Biochemist: The target is the DUF3783 domain-containing protein from Schwartzia succinivorans, and the binder is a 92-residue minibinder. Every structure and every effect on binding discussed here is computed by a structure prediction model, not measured.

Target sequence: MAQFKEKVLLYNFTNDETVNKIKSICRKMNIENQIVPFENWNQKIGFLLGRRGFLPAKDSEGENFNFSDEVLIFVHLKDKRLDKFLSNLKLENVPVIKYKAVVTPFNIMWSLRRLCETMHKEHGAVQEGKKTTDG
Starting binder sequence: NNDDEDEEYGKVFNFEASSKKAKILYAIAEILLKMIETLDKIIDILEEIGDEELVKILEKIVKKLLEALQKVVDILDEEGDNSEKIKRYKKK

A model of the two together, with the target as the first chain:
């Protein structure tokens, strides 16, 4: 079976020091990184990855996307590689990034907006359960 | 809350199927995506070689596979509880 390139997508990062740390980790681990411009929120993940057959989405005239949190998207990182990457974020004192996702056969067909909104909703549900237990 | 912050480093969104049907559909989706990605790499090679006829054939197959993948994803969306879930990755 063919080996596929590992990649990390960065979305909504505004701190250059943070971005430089993430890029450095990627370089040390031989992982490609890609900065996704904010305006691509309506594009499918597969399109952002340059996969054949994914066409650009039409402009979302009049729509706004109000999601400013940092997002990491992991492509072809196996469990051990993902664990190592996450450990390196901690070792390099990268501030906690709440929204991290692996690309799946399911979400590769989603827009970046849908992925972000779904993670936000699921993160809120996890935090509600945790607050109930903790407090 | 410090306990919450420490756990956040390891939280990564992934897919979690709860039903037998959803697990089967996800497995089909995985096969389709692997086929699409493998063909994409093969097409890259054929483009460098200049075999335009085979490229066109394989691109049509990729389009059909993407159509099938979209249909499987749509069915998974209708299953409800099979939405992607936050999954914790921790070092052992």
């Amino acid at each position: 079976m063919a080996q596929f390139k590992e990649k990390v997508l960065l979305y909504n990062f505004t701190n250059d020091e943070t971005v430089n740390k993430i890029k450095s980790i990627c370089r040390k681990m031989n992982i490609e990184n890609q900065i996704v411009p904010f305006e691509n929120w309506n594009q499918k993940i597969g399109f952002l990855l340059g996969r054949r057959g994914f066409l650009p989405a039409k402009d979302s005239e009049g729509e706004n996307f109000n999601f400013s949190d940092e997002v990491l998207i992991f492509v072809h990182l196996k469990d051990k590689r993902l664990d190592k990457f996450l450990s390196n974020l901690k070792l390099e004192n990268v501030p906690v990034i709440k929204y991290k996702a692996v690309v799946t056969p399911f979400n590769i067909m989603w827009s970046l907006r849908r992925l972000c909104e779904t993670m936000h909703k699921e993160h809120g549900a996890v935090q509600e359960g945790k607050k109930t237990t903790d407090g | 809350n410090n306990d919450d912050e420490d756990e956040e480093y390891g939280k990564v969104f992934n897919f979690e199927a709860s039903s037998k049907k959803a697990k089967i559909l996800y497995a089909i989706a995985e096969i389709l995506l692997k086929m699409i990605e493998t063909l994409d790499k093969i097409i890259d090679i054929l483009e460098e070689i200049g075999d335009e006829e085979l490229v066109k054939i394989l691109e049509k197959i990729v389009k059909k596979l993407l159509e099938a993948l979209q249909k499987v994803v749509d069915i998974l969306d209708e299953e409800g509880d099979n939405s992607e879930k936050i999954k914790r990755y921790k070092k052992k």

The first variant carries F13Y and N14A, both in the binder's first strand. What do the old residues touch, and what happens?

Structural biologist: Phe13 lies against the target's Ala101, Leu115, Thr118, Met119 and Glu122, while its backbone pairs with Lys100 and Val102. Asn14 rests on Val102. Predicted affinity is essentially unchanged, so the working design stays as it is. Tyr13 loses Leu115 and Thr118 but hydrogen-bonds to the backbone of Met119, and Ala14 hardly reaches Val102. The new hydrogen bond may offset the lost packing.

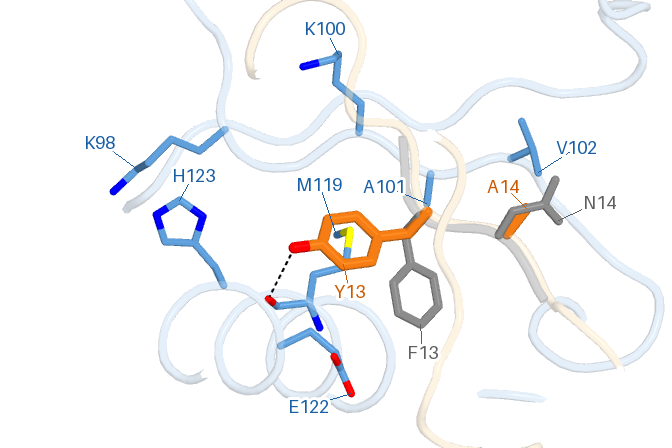
F13Y and N14A in the binder, old side chains gray and new ones orange, near target residues Lys100, Ala101, Val102, Met119 and Glu122 in blue. Throughout, dashed lines are the polar contacts of just the one model drawn; some don't hold up in repeat predictions, and the text doesn't count them.

Biochemist: Next come E30L in helix 2 and L66E in helix 3.

Structural biologist: Glu30 leans on the target's Pro105, and Leu66 covers Gly53 and Phe54. This pair is predicted to bind worse and is dropped. The binder settles differently on the target: Leu30 now meets Met109, Glu66 meets Gly53 and Leu55, and the binder's Tyr26 loses Thr104 and Pro105. A charged group is probably a poor substitute for a greasy one beside Phe54, though the two edits aren't separated.

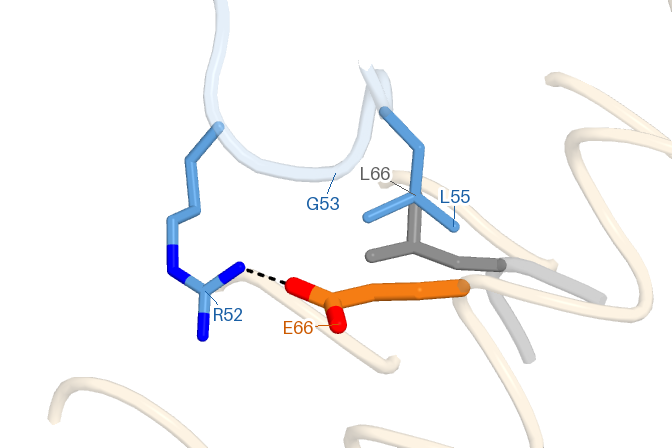
L66E, with the old binder laid onto the new pose, near target residues Arg52, Gly53 and Leu55.

Biochemist: What about V62A and L66F in helix 3, E84K in strand 2 and Y89H in the tail?

Structural biologist: Val62 rests on the target's Arg52 and Leu66 on Gly53 and Phe54. Glu84 only grazes Glu122, and Tyr89 has no lasting contact. The calculation disfavors the set, and none of it is kept. Ala62 loses Arg52, while Phe66 reaches Phe54 and Met109. His89 gains Asp79, Leu82, Asp83 and Leu86. Lys84 lies along Trp110 but near Arg114, and that repulsion may contribute to the loss.

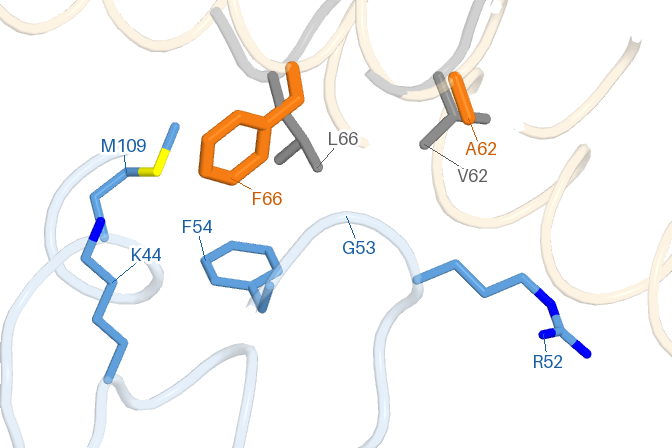
L66F and V62A near target residues Arg52, Gly53, Phe54 and Met109.

Biochemist: Now F15V in strand 1, with Y26T, A29I and K34F in helix 2.

Structural biologist: Phe15 sits on the target's Phe106, Tyr26 on Thr104 and Pro105, and Ala29 on Pro105; Lys34 just brushes Phe4. Predicted affinity falls sharply, and the working design is unchanged. Val15 touches Phe106 and Trp110, and Ile29 keeps Pro105, but Thr26 makes only slight contact and Phe34 none. Losing two aromatic rings from this greasy patch is a likely cause, though the edits came together.

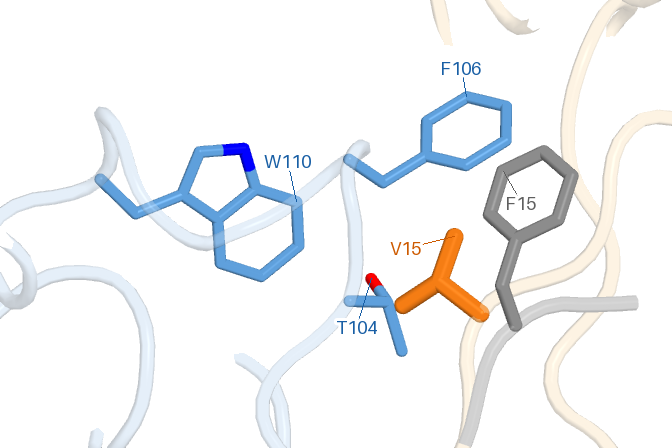
F15V near target residues Thr104, Phe106 and Trp110.

Biochemist: Then E7P in helix 1 and Y26F in helix 2.

Structural biologist: Glu7 forms a salt bridge with the target's Lys130, and Tyr26 covers Thr104 and Pro105. The calculation sees no real difference, and neither edit is adopted. Pro7 touches nothing, whereas Phe26 keeps both of the old contacts. The ring of residue 26 seems to matter more than its hydroxyl, and the salt bridge to Lys130 seems to add little.

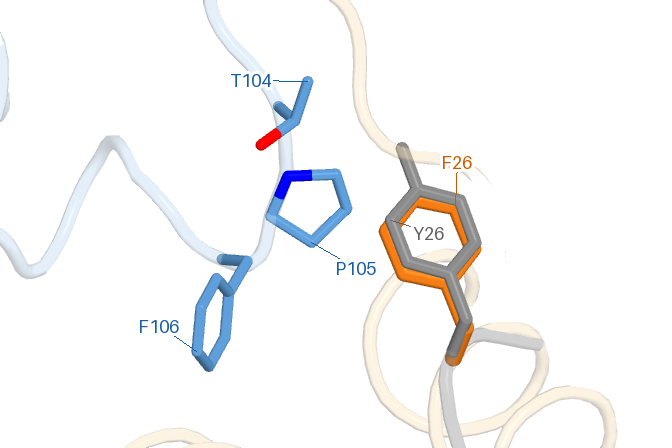
Y26F near target residues Thr104, Pro105 and Phe106.

Biochemist: The following variant has N14I, I43R, L76F and K85M, spread over strand 1, helix 2, helix 3 and strand 2.

Structural biologist: Asn14 rests on the target's Val102, Ile43 on Arg52 and Leu76 on Phe106; Lys85 is free of the target. The combination is predicted to bind worse and goes no further. Ile14, Arg43 and Phe76 keep their old neighbors, and Met85 still has none. What stands out is Arg43 beside Arg52, two positive charges that should repel, though the other edits could share the blame.

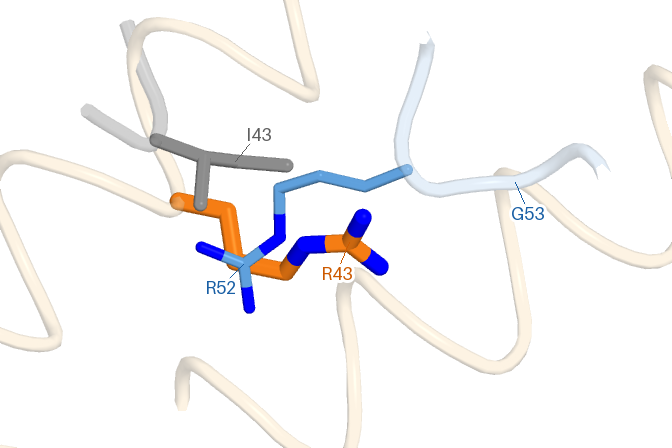
I43R near target residues Arg52 and Gly53.

Biochemist: How do E7D, K11E, K34Q and L69Y fare together?

Structural biologist: Glu7 bridges to the target's Lys130. Lys11 bonds through its backbone to Lys100, with its own charge near Lys130. Lys34 skims Phe4, and Leu69 covers Met109. The calculation disfavors this set strongly, so it is set aside. Asp7 loses Lys130, yet Glu11 forms a salt bridge with it, Gln34 rests on Phe4, and Tyr69 adds Pro105 and Ile108, including a hydrogen bond to the backbone of Pro105. These contacts don't explain so large a drop.

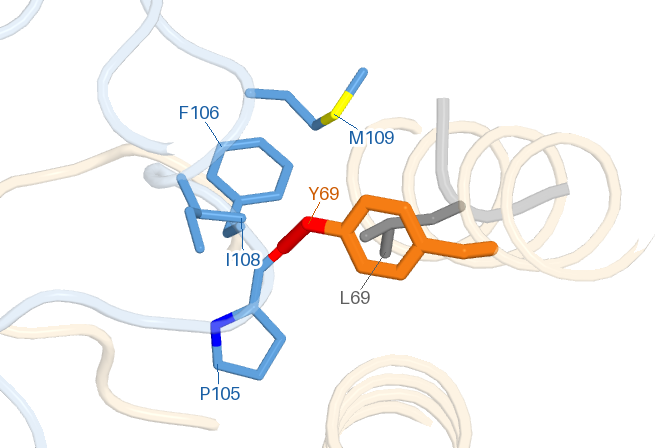
L69Y near target residues Pro105, Phe106, Ile108 and Met109.

Biochemist: L66Q and L69M are next, both in helix 3.

Structural biologist: Leu66 covers the target's Gly53 and Phe54, and Leu69 covers Met109. Predicted affinity decreases, and both original leucines stay. The binder again shifts, and its Tyr26 loses Thr104 and Pro105. Gln66 hydrogen-bonds to the backbone of Arg52 and meets Gly53 and Leu55; Met69 touches Gly53, Phe54 and Met109. The polar group at 66 may suit this greasy spot poorly, despite its hydrogen bond.

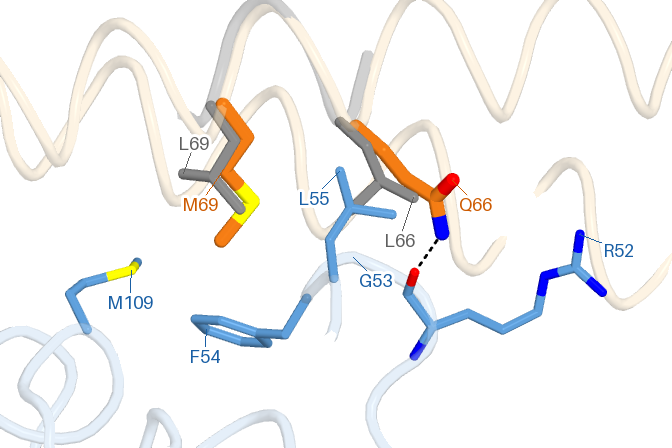
L66Q and L69M, with the old binder laid onto the new pose, near target residues Arg52, Gly53, Phe54, Leu55 and Met109.

Biochemist: And K41E in helix 2 with E84F in strand 2?

Structural biologist: Lys41 touches the target's Ala2 and Phe4 and hydrogen-bonds to the backbone of Gln3. Glu84 has only a glancing contact with Glu122. The result is a tie, and the working design stands. Phe84 gains Trp110, Leu115 and Thr118, while Glu41 keeps little more than a brush with Gln3. A gain at 84 may be canceling a loss at 41.

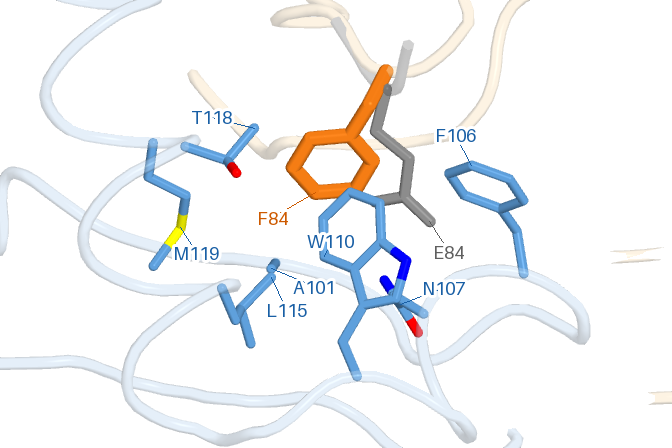
E84F near target residues Trp110, Leu115, Thr118 and Met119.

Biochemist: Consider F13R in strand 1 and L66R in helix 3.

Structural biologist: Phe13 lies on the target's Ala101, Leu115, Thr118, Met119 and Glu122, and Leu66 on Gly53 and Phe54. The pair is predicted to bind worse and is not kept. The binder moves on the surface. Arg13 forms a salt bridge with Glu122 and bonds to the backbone of Lys98, but loses Leu115 and Thr118. Arg66 bonds to the backbone of Arg52 and touches Leu55. The new polar bonds apparently don't repay the lost greasy contact.

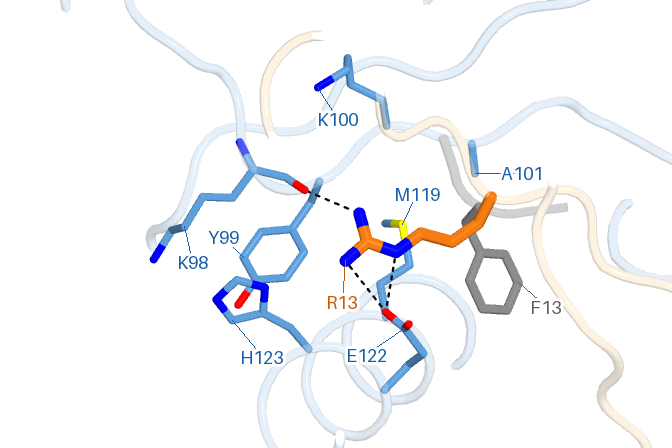
F13R near target residues Lys98, Lys100, Ala101, Met119 and Glu122.

Biochemist: Now L76H in helix 3 and K92Q at the very end of the chain.

Structural biologist: Leu76 rests on the target's Phe106, and Lys92 touches nothing. The calculation favors this variant, and both edits are carried forward. His76 still covers Phe106, and Gln92 remains free. Around them, the binder's Tyr26 and Ala29 now reach Phe106 too, and Phe13 reaches Trp110. An aromatic ring suits Phe106, which may help, but the two edits aren't separated.

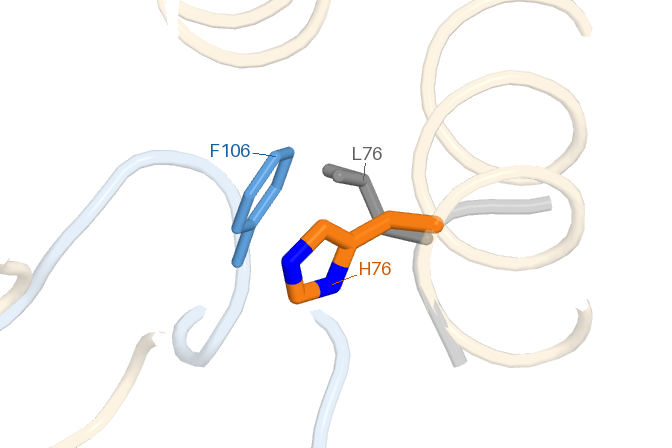
L76H near target residue Phe106.

Biochemist: With His76 and Gln92 in the working design, what do V12A in strand 1 and I43E in helix 2 do?

Structural biologist: Val12 fills a greasy spot formed by the target's Phe74, Leu82, Leu86, Lys100 and Ala101, and Ile43 rests on Arg52. Predicted affinity barely moves, and neither edit is taken up. Ala12 keeps only Lys100, while Glu43 forms a salt bridge with Arg52. The opposite charge at 43 may make up for the packing lost at 12.

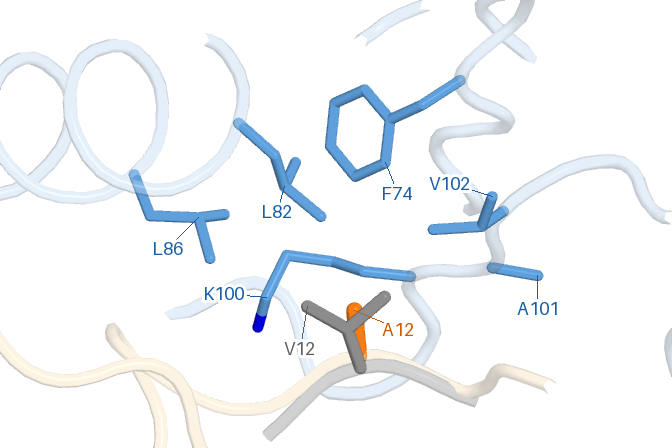
V12A near target residues Phe74, Leu82, Leu86, Lys100 and Ala101.

Biochemist: The next set is G10F in helix 1, L25Q in helix 2, L66I in helix 3 and E84F in strand 2.

Structural biologist: Gly10 grazes the target's Leu86, and Leu25 grazes Phe106. Leu66 covers Gly53 and Phe54, and Glu84, in this design, touches Trp110 and hydrogen-bonds to Thr104. The set is predicted to bind better, and all four edits join the working design. Phe10 now covers Leu86 and Ser87, and Phe84 spreads over Trp110, Leu115, Thr118 and Met119. Gln25 and Ile66 keep the old contacts. The added aromatic surface is the likeliest reason, though no single edit is isolated.

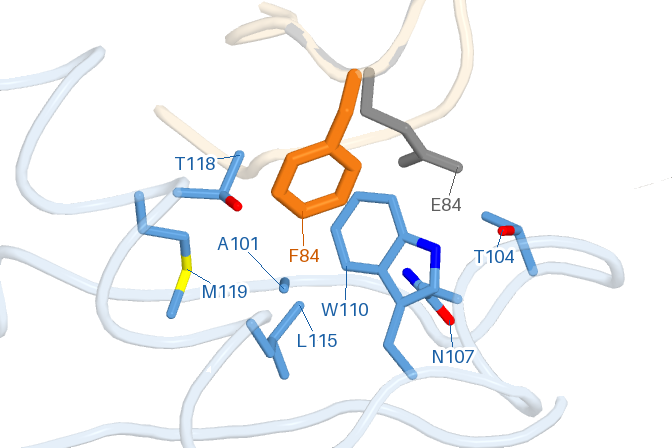
E84F near target residues Thr104, Trp110, Leu115, Thr118 and Met119.

Biochemist: On that updated design, consider E7R and E8L in helix 1, F13W in strand 1 and L33Q in helix 2.

Structural biologist: Glu7 is now free of the target. Glu8 touches Val96 and bonds through its backbone to Lys100; Phe13 covers Ala101, Met119 and Glu122, and Leu33 covers Pro105 and Ile108. Predicted affinity drops heavily, so all four are rejected. Arg7 stays free, Leu8 and Gln33 keep their neighbors, and Trp13 even adds Tyr99 and His123. Polar Gln33 against Pro105 and Ile108 is a plausible weakness, but the contacts don't settle it.

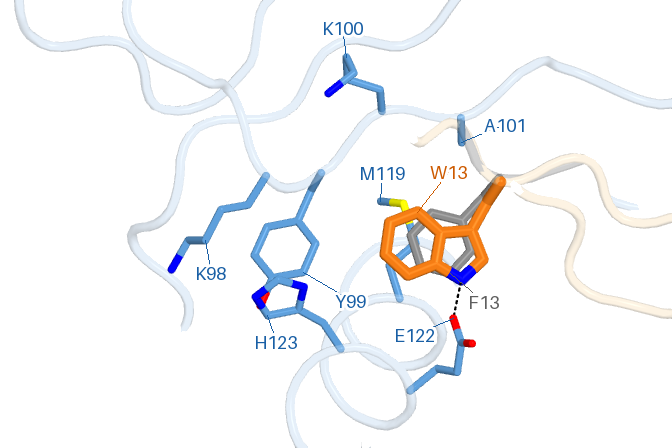
F13W near target residues Tyr99, Lys100, Ala101, Met119, Glu122 and His123.

Biochemist: What of D77I in helix 3 and Y89F in the tail?

Structural biologist: Asp77 forms a salt bridge with the target's Arg114, and Tyr89 covers Asp79, Leu82 and Leu86. The calculation strongly disfavors the change, and the working design keeps both residues. Ile77 only grazes Trp110 and Arg114, whereas Phe89 holds its old contacts and adds Asp83. The lost salt bridge is the likelier cause, though losing the hydroxyl at 89 isn't ruled out.

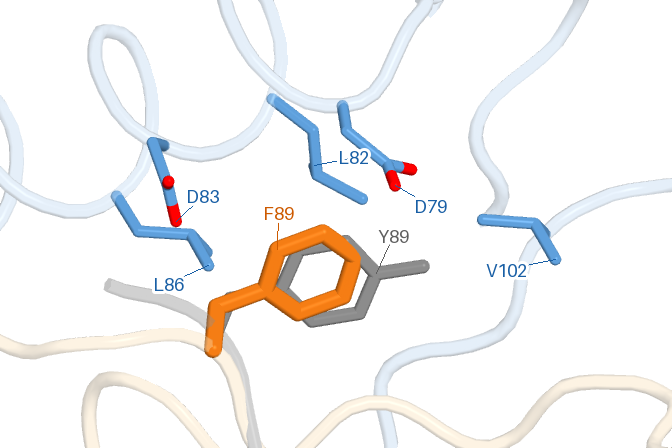
Y89F near target residues Asp79, Leu82, Asp83 and Leu86.

Biochemist: Four helix 2 edits follow: Y26H, E30A, L33F and E47Y.

Structural biologist: Tyr26 covers the target's Thr104, Pro105 and Phe106. Glu30 touches Pro105, Leu33 covers Pro105 and Ile108, and Glu47 forms a salt bridge with Arg52. This variant is predicted to bind far worse and is discarded. His26 keeps only Phe106, Tyr47 touches nothing, and Ala30 and Phe33 hold their contacts. The smaller reach at 26 and the missing charge pair at 47 both fit the drop.

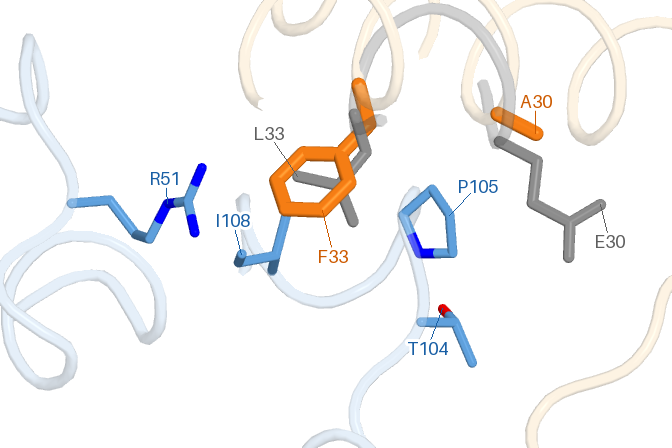
L33F and E30A near target residues Thr104, Pro105 and Ile108.

Biochemist: Then D6S in helix 1 and I43L in helix 2.

Structural biologist: Asp6 forms a salt bridge with the target's Lys90, and Ile43 rests on Arg52. There is no meaningful change in predicted affinity, and the working design remains in place. Ser6 hydrogen-bonds to Lys90, and Leu43 stays on Arg52. A hydrogen bond seems to serve about as well as the salt bridge here, and leucine about as well as isoleucine.

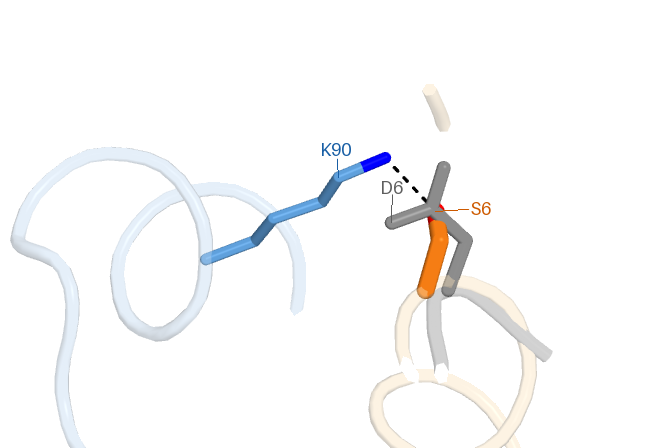
D6S near target residue Lys90.

Biochemist: And N14K in strand 1, A29F in helix 2, V72L in helix 3 and Q92K at the chain's end?

Structural biologist: Asn14 rests on the target's Val102, and Ala29 on Pro105 and Phe106; Val72 skims Phe106. Gln92 now hydrogen-bonds to Asp83, touches Lys84 and bonds through its backbone to Ser87. The calculation is strongly against the set, and nothing from it is retained. Lys14 and Phe29 keep their neighbors, but Leu72 and Lys92 touch nothing. The contacts lost at 92 may explain part of the drop; the rest is unclear.

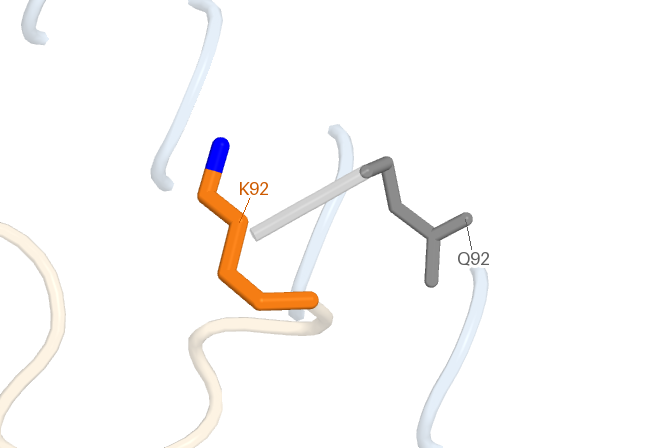
Q92K, with the old binder laid onto the new pose and no target residue close enough to be drawn.

Biochemist: Next, Q25Y and D40E in helix 2, I66E in helix 3 and K91R in the tail.

Structural biologist: Gln25 grazes the target's Phe106, Asp40 forms a salt bridge with Arg52, Ile66 covers Gly53 and Phe54, and Lys91 brushes Ser87 and Lys90. Predicted affinity decreases sharply, and the working design is left alone. Tyr25 rests on Phe106, Arg91 on Asp83, and Glu40 now pairs with Arg51. Glu66 still touches Gly53 and Phe54, but a charge against that greasy surface is a likely fault.

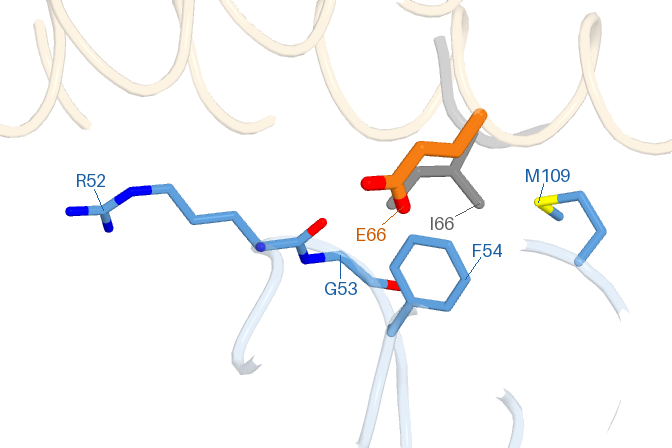
I66E near target residues Gly53, Phe54 and Met109.

Biochemist: That is the last variant. Which design stands at the end?

Structural biologist: The one carrying L76H, K92Q, G10F, L25Q, L66I and E84F. It is predicted to bind far better than the start, and its modelled interface is confident.

Final binder sequence: NNDDEDEEYFKVFNFEASSKKAKIQYAIAEILLKMIETLDKIIDILEEIGDEELVKILEKIVKKLIEALQKVVDIHDEEGDNSFKIKRYKKQ

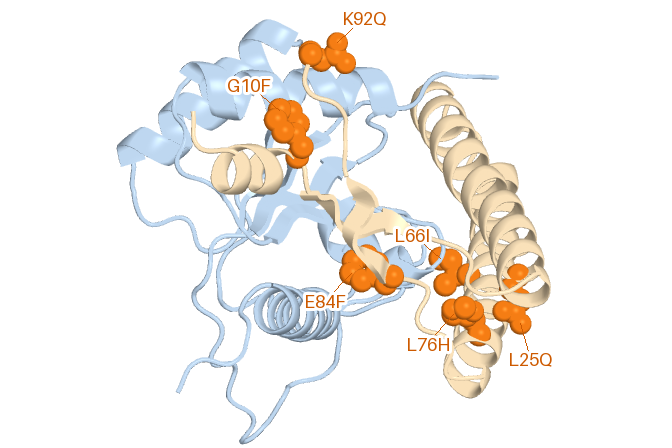
The whole final complex, target pale blue and binder pale orange, with the side chains that differ from the start as orange spheres.

Biochemist: So what does this target want from a binder?

Structural biologist: The predictions favor greasy and aromatic side chains over its greasy surface. Binder Phe15, Tyr26 and His76 gather around the target's Phe106, with Leu33 on Pro105 and Ile108. At 26, Phe does as well as Tyr, while the sets with Thr or His do far worse. Phe84 suits the patch around Trp110, and Phe10 covers Leu86; both arrived in a mixed set, so their separate shares are unknown.

Position 66, against Gly53 and Phe54, favors Leu or Ile. Every variant with Glu, Gln or Arg there is predicted to be worse, always alongside other edits. Phe13 is best left alone: Tyr ties, and the sets with Arg or Trp lose.

Acids suit the target's arginines: Asp40, Asp44, Glu47 and Glu59 face Arg52, Glu37 faces Arg51, and Asp77 faces Arg114. A positive charge at 43 or 84, near Arg52 or Arg114, appears only in losing sets and is best avoided. By contrast, the salt bridge from Glu7 to Lys130 looks dispensable. Since most edits were tried in company, these are leanings of the model, and whether the binder really binds remains unknown.